# Swapping side chains in a nanobody against an LptE family protein

The target is an LptE family protein from Bacteroidota.

Target sequence: MRCLIQQSLWVLLAACVAASWGCGVYTPYGAQTAGAKTFSVDYFTPIAPLAGPEVGQKFTEALKDLIQRQSTLRWVTEGGDIQYSGRIVGYEVSTSAVSGGQEVASQNRLTMQVQVQYGHMMEPDLAFERTFSRFADFPATSDLFDVEQELVDEINEQLTQEVFNASLGNW

Starting nanobody, numbered sequentially along the chain: EVQLVESGGGQVETGGSLRLSCQASGSTSSIKFMAWFRQRPGKEREFVATINIPNGRTTYGSSVKGRFTISRDNAKSTVYLQMNSLKPEDTAVYYCYAFLPLGLSWGQGTQVTVSS

In silico complex, binder last:
């Protein structure tokens, strides 16, 4: 009697574990894709005066790489079920801090702004056009040329995560 | 900017066919894809079919796959939806949609009514 009850408890526990594994078939990261299987990312053209073509290329590749790493979507060169496009609309250096009574800059700030167009071929209400802005600070004693790639990489990590959250993130 | 005008809607009996047209005007060379959506009475807008304009690849909603065919005529900047084997549940306002790199465009909608 008690051995049968004990075995029944283990069978029920095992069934609960198996049901949990079956419930794990849903893809919480893939739920935000809304039936899409592929994505494409157009080149983000820099129109900001100081942004060279390499700034657009780095952002474009960073966004592609993030989506590939953090979703089930397969990259295609064009015509994805989900499509990203846009432009680099801001790329400016400004003073972010000063020191001393002489108003000498102690920190400078590179700010990057990206206008993003997101489209979903099967869910039009998910589409948006929105501008994202992030920055990185650097010592005023540094030339931008010497640190620019590192700053752009830092900014792109933030920008692409925001774009991902707005388009494919869990809301 | 792109403007979309749908046509071809109307009333048809169950089992009948209709062909919808969506003509685009404006900056049509930049269109990435065009799609048909529909809104049935009291329902949310739902996906019907889409076509990638440069390469012609198509995708269909599950409720219309095998019955509806989307096609394009790039020379006329026009997309078609051939609807066959129509059912009363296909009764809806059908909307054309265009996606561009820096723009979204919707048509005004055209009514399709399928009588039983």
């Amino acid at each position: 009697m008690r051995c049968l009850i004990q075995q029944s408890l283990w069978v029920l526990l095992a069934a609960c574990v198996a049901a949990s594994w079956g419930c794990g078939v849903y893809t919480p990261y893939g739920a935000q894709t809304a039936g899409a299987k592929t994505f494409s990312v157009d080149y983000f053209t820099p129109i900001a005066p100081l942004a060279g073509p390499e700034v657009g290329q780095k952002f474009t590749e960073a966004l592609k790489d993030l989506i590939q790493r953090q979703s089930t979507l397969r990259w295609v060169t064009e015509g994805g079920d989900i499509q990203y496009s846009g432009r680099i609309v801001g790329y400016e250096v400004s003073t972010s801090a000063v020191s001393g009574g002489q108003e000498v800059a102690s920190q400078n700030r590179l700010t990057m702004q990206v206008q993003v167009q997101y489209g979903h071929m099967m869910e039009p209400d998910l589409a948006f056009e929105r501008t994202f802005s992030r920055f990185a600070d650097f010592p005023a004693t540094s030339d931008l040329f010497d640190v620019e790639q590192e700053l752009v990489d830092e900014i792109n990590e933030q920008l692409t995560q925001e774009v991902f959250n707005a388009s494919l993130g869990n809301w | 900017e792109v403007q979309l005008v749908e046509s071809g809607g109307g009333q048809v009996e169950t089992g009948g066919s209709l062909r919808l047209s969506c003509q685009a005007s404006g900056s049509t060379s930049s269109i990435k894809f065009m799609a048909w959506f529909r809104q049935r009475p009291g329902k949310e807008r739902e996906f019907v079919a889409t076509i990638n304009i440069p390469n012609g690849r198509t995708t269909y909603g599950s409720s219309v796959k095998g019955r509806f065919t989307i096609s394009r005529d790039n020379a006329k900047s026009t997309v078609y939806l051939q609807m066959n084997s129509l059912k009363p549940e296909d009764t809806a306002v059908y909307y054309c949609y265009a996606f561009l790199p820096l723009g979204l465009s919707w048509g005004q909608g055209t009514q399709v009514t399928v009588s039983s």

All structures and binding effects described here are computed, not measured.

## Y to M at position 97

Swapping Y to M at position 97, in the nanobody's CDR3, brings a large predicted loss. Y97 rests against the target's P124, and the methionine variant cannot be placed on the target with confidence. A flat ring may suit that proline better than a flexible chain does, and Y97 stays.

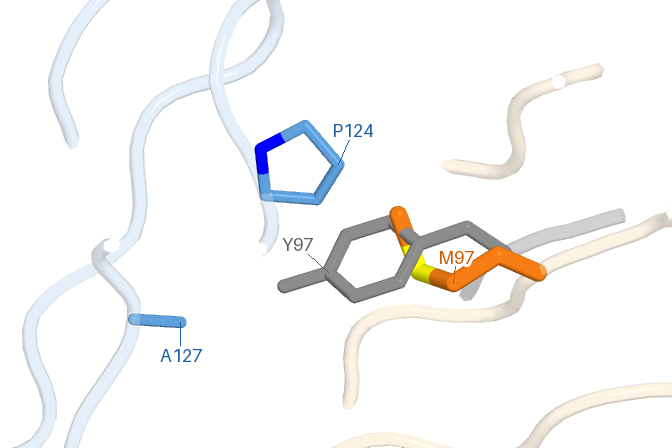
Y to M at position 97 beside target P124 and A127, with the old side chain in gray, the new one in orange and target residues in blue. Here and below, any dashes link polar atoms that lie close in one sampled model; a bond that most other predictions lack is treated as absent in the text.

## L to I at position 100

L to I at position 100 in CDR3 is predicted to be tolerated, with no real change. Leucine only grazes target S85 and Q117, while isoleucine makes a backbone hydrogen bond to Q117. Nanobody N55 and F99 also gain contacts, but the additions bring no advantage and the starting design stands.

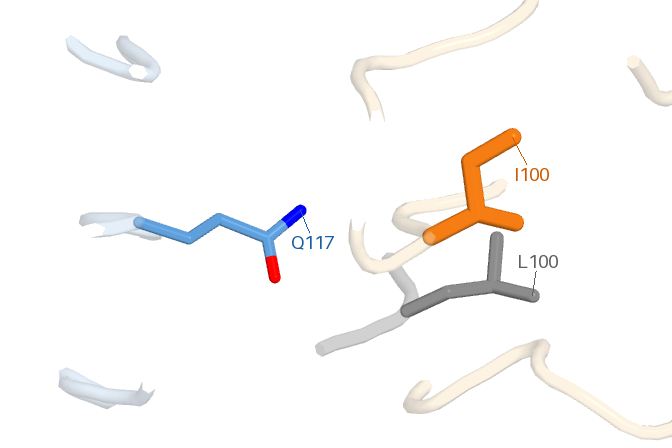
L to I at position 100, with target Q117.

## A to P at position 35

With A to P at position 35 in CDR1, the nanobody is predicted to bind much more weakly. Alanine has only marginal contact with target M121, yet the variant has no reliable binding pose. Proline restricts the backbone and lacks an amide hydrogen, so it may disturb the nanobody's own fold. Alanine is kept.

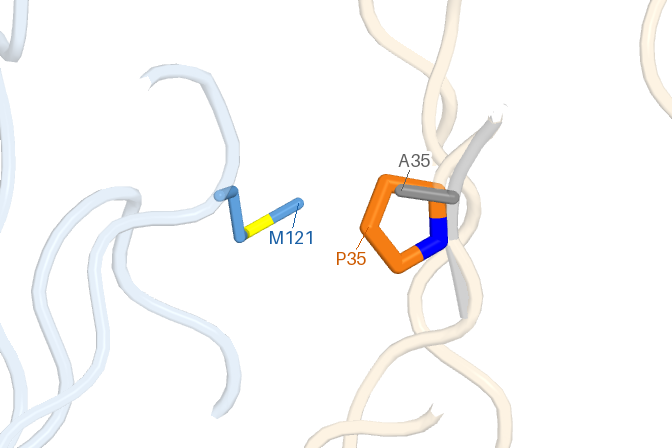
A to P at position 35 near target M121, with the variant laid onto the earlier pose.

## L to G at position 104

L to G at position 104 in CDR3 leaves predicted binding about the same. Removing the side chain loses its contact with target A127, while CDR2 gains contacts with target E78, G79 and D81. Either these compensate or leucine contributes little. The swap is not carried forward.

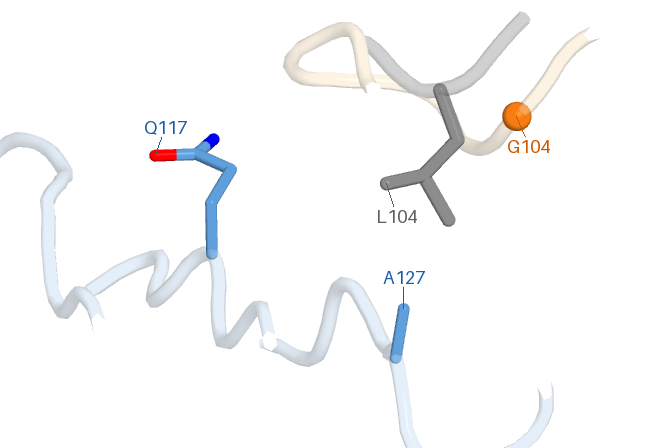
L to G at position 104, with target Q117 and A127.

## F to V at position 99

F to V at position 99 in CDR3 is predicted to be severely damaging. Phenylalanine lies across Q117, Y118 and G119 of a target strand, and with valine no convincing complex emerges. Glycine leaves backbone exposed for a ring to cover, and valine is probably too short for the job. F99 remains.

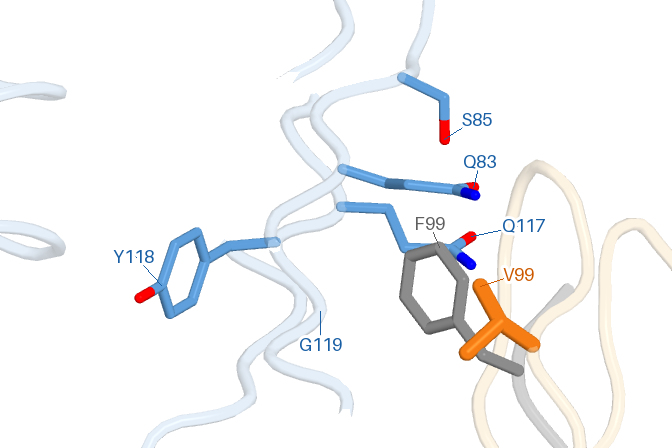
F to V at position 99, with target Q83, S85, Q117, Y118 and G119.

## N to V at position 55

The variant with N to V at position 55 in CDR2 is predicted to bind about as well as the start. Asparagine hardly reaches target E78, whereas valine leans against it, and nanobody N52 now meets target G79. Nonpolar contact with a charged loop residue may be worth little, and N55 stays.

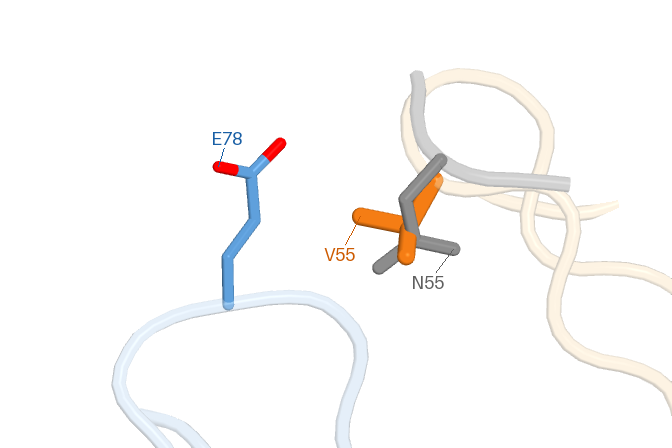
N to V at position 55, with target E78.

## T to W at position 59

T to W at position 59 in CDR2 gives a predicted gain. Threonine just brushes target D81 and M122, while tryptophan settles against target G35 and M122. The broad indole plausibly covers loop surface beyond threonine's reach, and methionine is a good partner for aromatic rings.

CDR3 also gains contacts, including hydrogen bonds from Y97 to the backbone of target P124 and from the L100 backbone to target Q117. This variant becomes the best design so far.

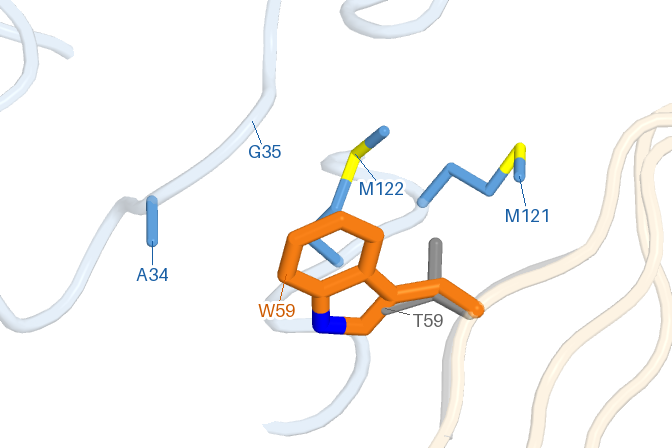
T to W at position 59 with target A34, G35, M121 and M122, the old binder laid onto the new pose.

## L to F at position 104

Adding L to F at position 104 produces a large predicted gain. Leucine contacts target A127, but phenylalanine extends to Q117 and F128 as well. Nanobody P101 and L102 engage target S85 and R87, although Y97 loses its hydrogen bond.

Since glycine was tolerated here, the likely lesson is that leucine underuses a surface that a ring can cover. The best design so far now carries W59 and F104.

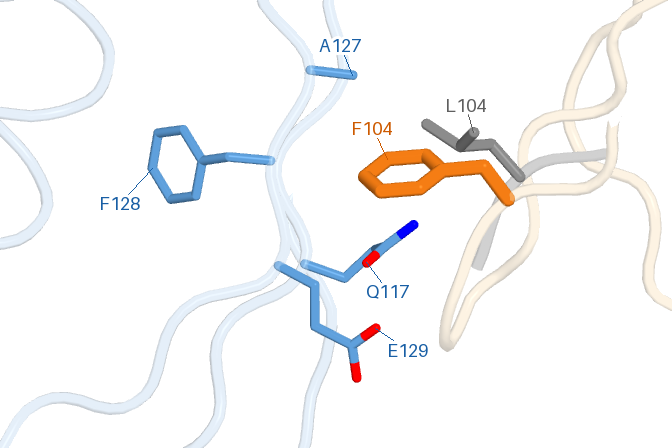
L to F at position 104, with target Q117, A127, F128 and E129.

## N to Y at position 55

A large predicted loss follows from N to Y at position 55. Asparagine only skims target G79, while tyrosine lies against target E78 and G79 and hydrogen-bonds to E78. These added contacts do not explain the loss. With the smaller valine tolerated earlier, bulk is a possible cause. The swap is dropped.

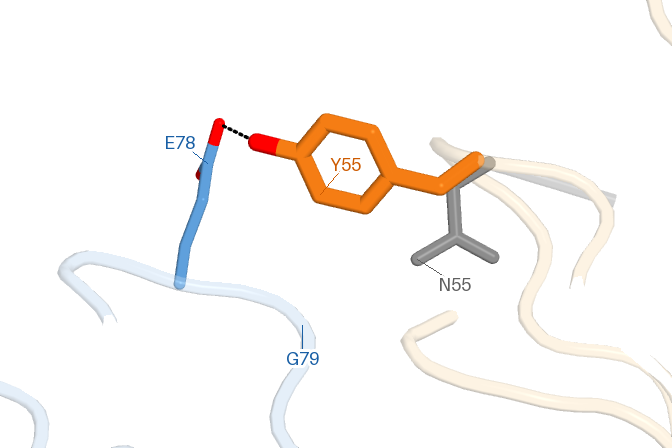
N to Y at position 55, with target E78 and G79.

## P to S at position 101

P to S at position 101 in CDR3 is predicted to be neutral. Both residues hydrogen-bond to target S85 through their backbone, suggesting that this contact does not need proline's rigid ring. The best design so far is unchanged.

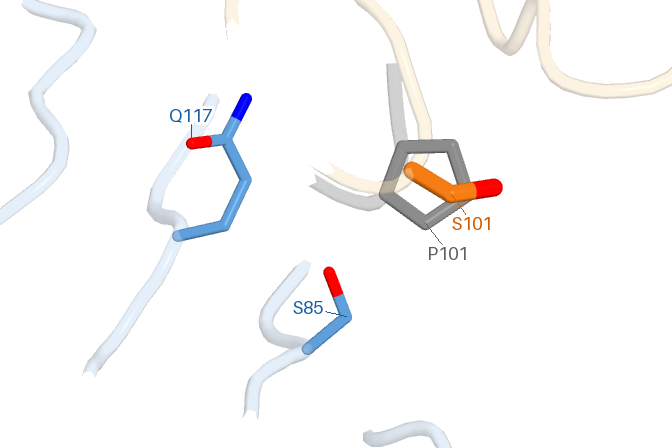
P to S at position 101, with target S85 and Q117.

## W to T at position 59

Reverting W to T at position 59 is predicted to be highly damaging. Threonine still touches target M122, but the surrounding contacts shift: nanobody F37 and F47 trade target D125 and P124 for M122, and nanobody T50 loses its hydrogen bond to the backbone of target M121. Tryptophan may therefore help set how this whole face sits on the target. It is retained.

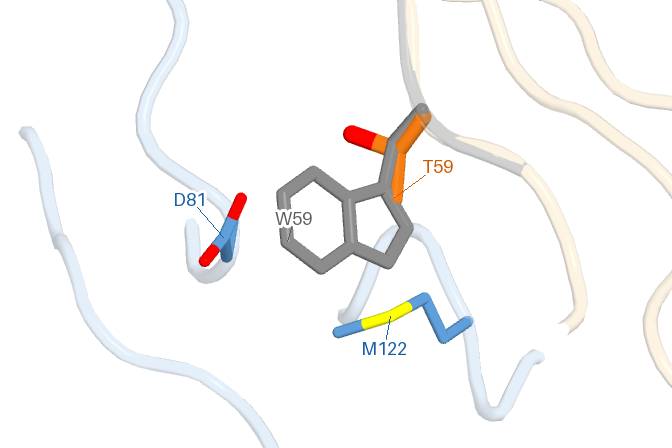
W to T at position 59 with target D81 and M122, the old binder laid onto the new pose.

## Y to D at position 97

The nanobody is predicted to bind far more weakly with Y to D at position 97. Tyrosine now makes only glancing contact with target P124 and A127, yet aspartate leaves no trustworthy pose. Together with the methionine result, this suggests that the ring supports the shape of the binding face. Y97 stays.

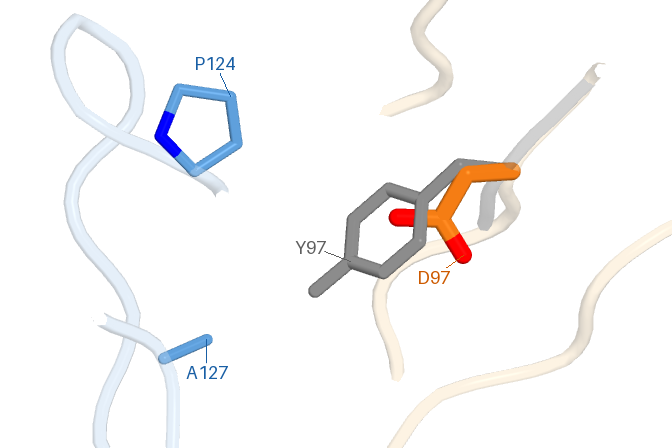
Y to D at position 97 near target P124 and A127, with the variant laid onto the earlier pose.

## G to Y at position 103

G to Y at position 103 in CDR3 causes a steep predicted loss. The backbone hydrogen bond to target Q117 survives, and nanobody L102 gains one to the same residue, but P101 loses its bond to target S85. The loop may need glycine's flexibility or small size to sit well, and G103 is kept.

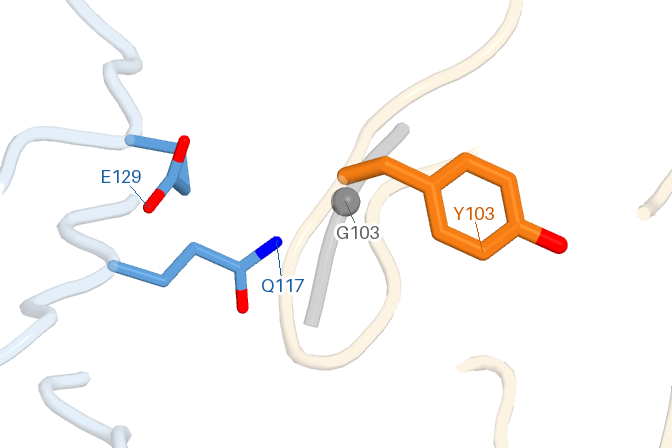
G to Y at position 103, with target Q117 and E129.

## L to N at position 102

L to N at position 102 in CDR3 is predicted to be strongly damaging. Leucine sits against target R87, whereas asparagine gives that up for faint contact with target Q117 and E129. Arginine has a long hydrocarbon stem, which probably suits leucine better than a polar amide. The swap is discarded.

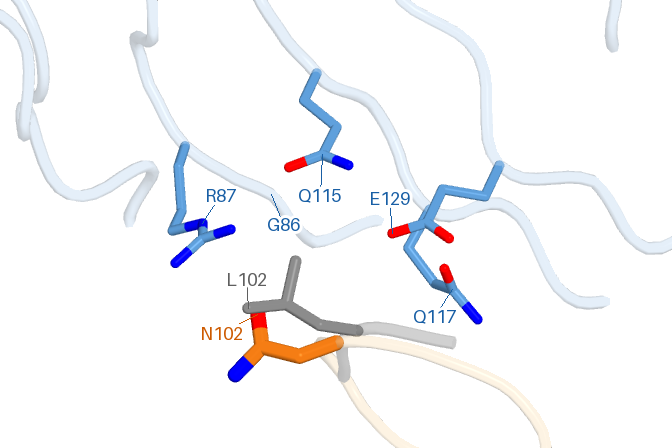
L to N at position 102, with target G86, R87, Q115, Q117 and E129.

## F to Y at position 99

For F to Y at position 99, the result is a large predicted loss. Tyrosine keeps the contacts with target Q117 to G119, reaches Q83 and hydrogen-bonds to the G119 backbone. However, it leaves target A127, and nanobody L102 comes away from target R87. Accommodating the hydroxyl may shift CDR3 at a cost the new bond cannot repay. Phenylalanine stays.

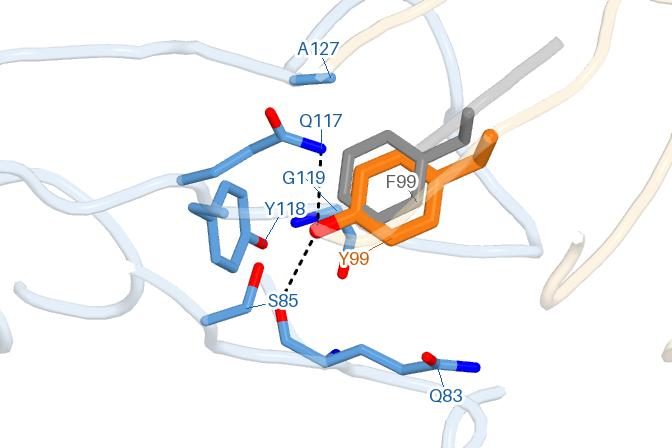
F to Y at position 99, with target Q83, S85, Q117, Y118, G119 and A127.

## F to Q at position 104

With F to Q at position 104, the variant is predicted to bind much more weakly. The ring's contacts with target Q117, A127 and F128 shrink to a light touch on A127. This supports the idea that the patch favors a broad nonpolar face, and F104 is retained.

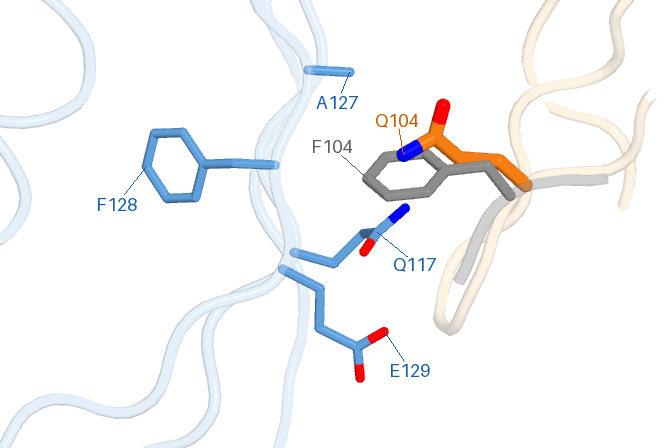
F to Q at position 104, with target Q117, A127, F128 and E129.

## P to R at position 101

P to R at position 101 is predicted to be advantageous. The backbone hydrogen bond to target S85 persists, and over in CDR2, P54 now meets target E78. Serine made no difference, so simply removing proline is unlikely to be the reason. Attraction to acidic target residues could help, but R101 shows no salt bridge and its contacts leave the gain unexplained. The swap is kept.

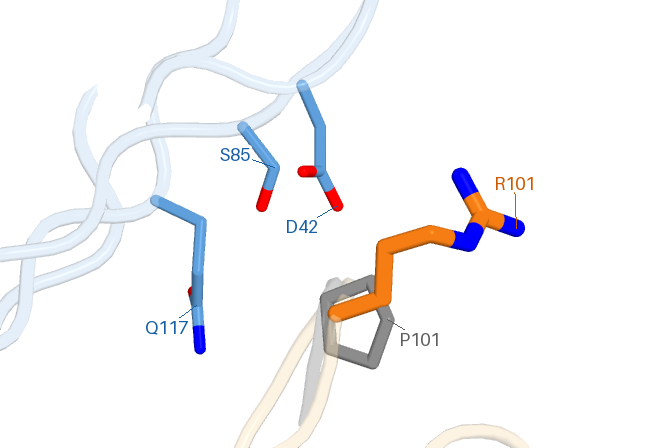
P to R at position 101, with target D42, S85 and Q117.

## The final design

The best design overall combines T to W at position 59, P to R at position 101 and L to F at position 104. It is predicted to bind far more tightly than the start, with a confidently modelled interface.

Final sequence: EVQLVESGGGQVETGGSLRLSCQASGSTSSIKFMAWFRQRPGKEREFVATINIPNGRTWYGSSVKGRFTISRDNAKSTVYLQMNSLKPEDTAVYYCYAFLRLGFSWGQGTQVTVSS

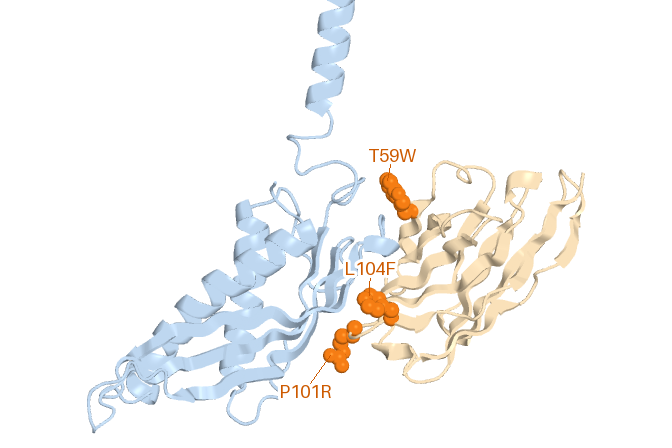
The final complex, with the target in pale blue, the nanobody in pale orange and side chains that differ from the start as orange spheres.

## What this target wants from a binder

The predictions favor nonpolar cover for the target's strands and adjoining loops. On the nanobody, that means F99 over target Q117 to G119, F104 over target Q117 and A127 to E129, L102 against target R87, and W59 against target G35 and M122. The CDR3 backbone at positions 100, 101 and 103 hydrogen-bonds to target Q117 and S85, with arginine the best residue tried at 101.

Around these, nanobody F33, F37 and F47 gather at target P124, while K32 and R57 form salt bridges with target D42 and D81. These positions were never varied, so their preferences are untested.

The predictions argue against small residues at nanobody positions 59 and 99, a hydroxyl on F99, and polar amides at 102 and 104. They also disfavor tyrosine at 55 or 103, proline at 35 and removal of the Y97 ring. Extra hydrogen bonds alone are a poor guide here, since several appear in variants with unchanged or much weaker predicted binding.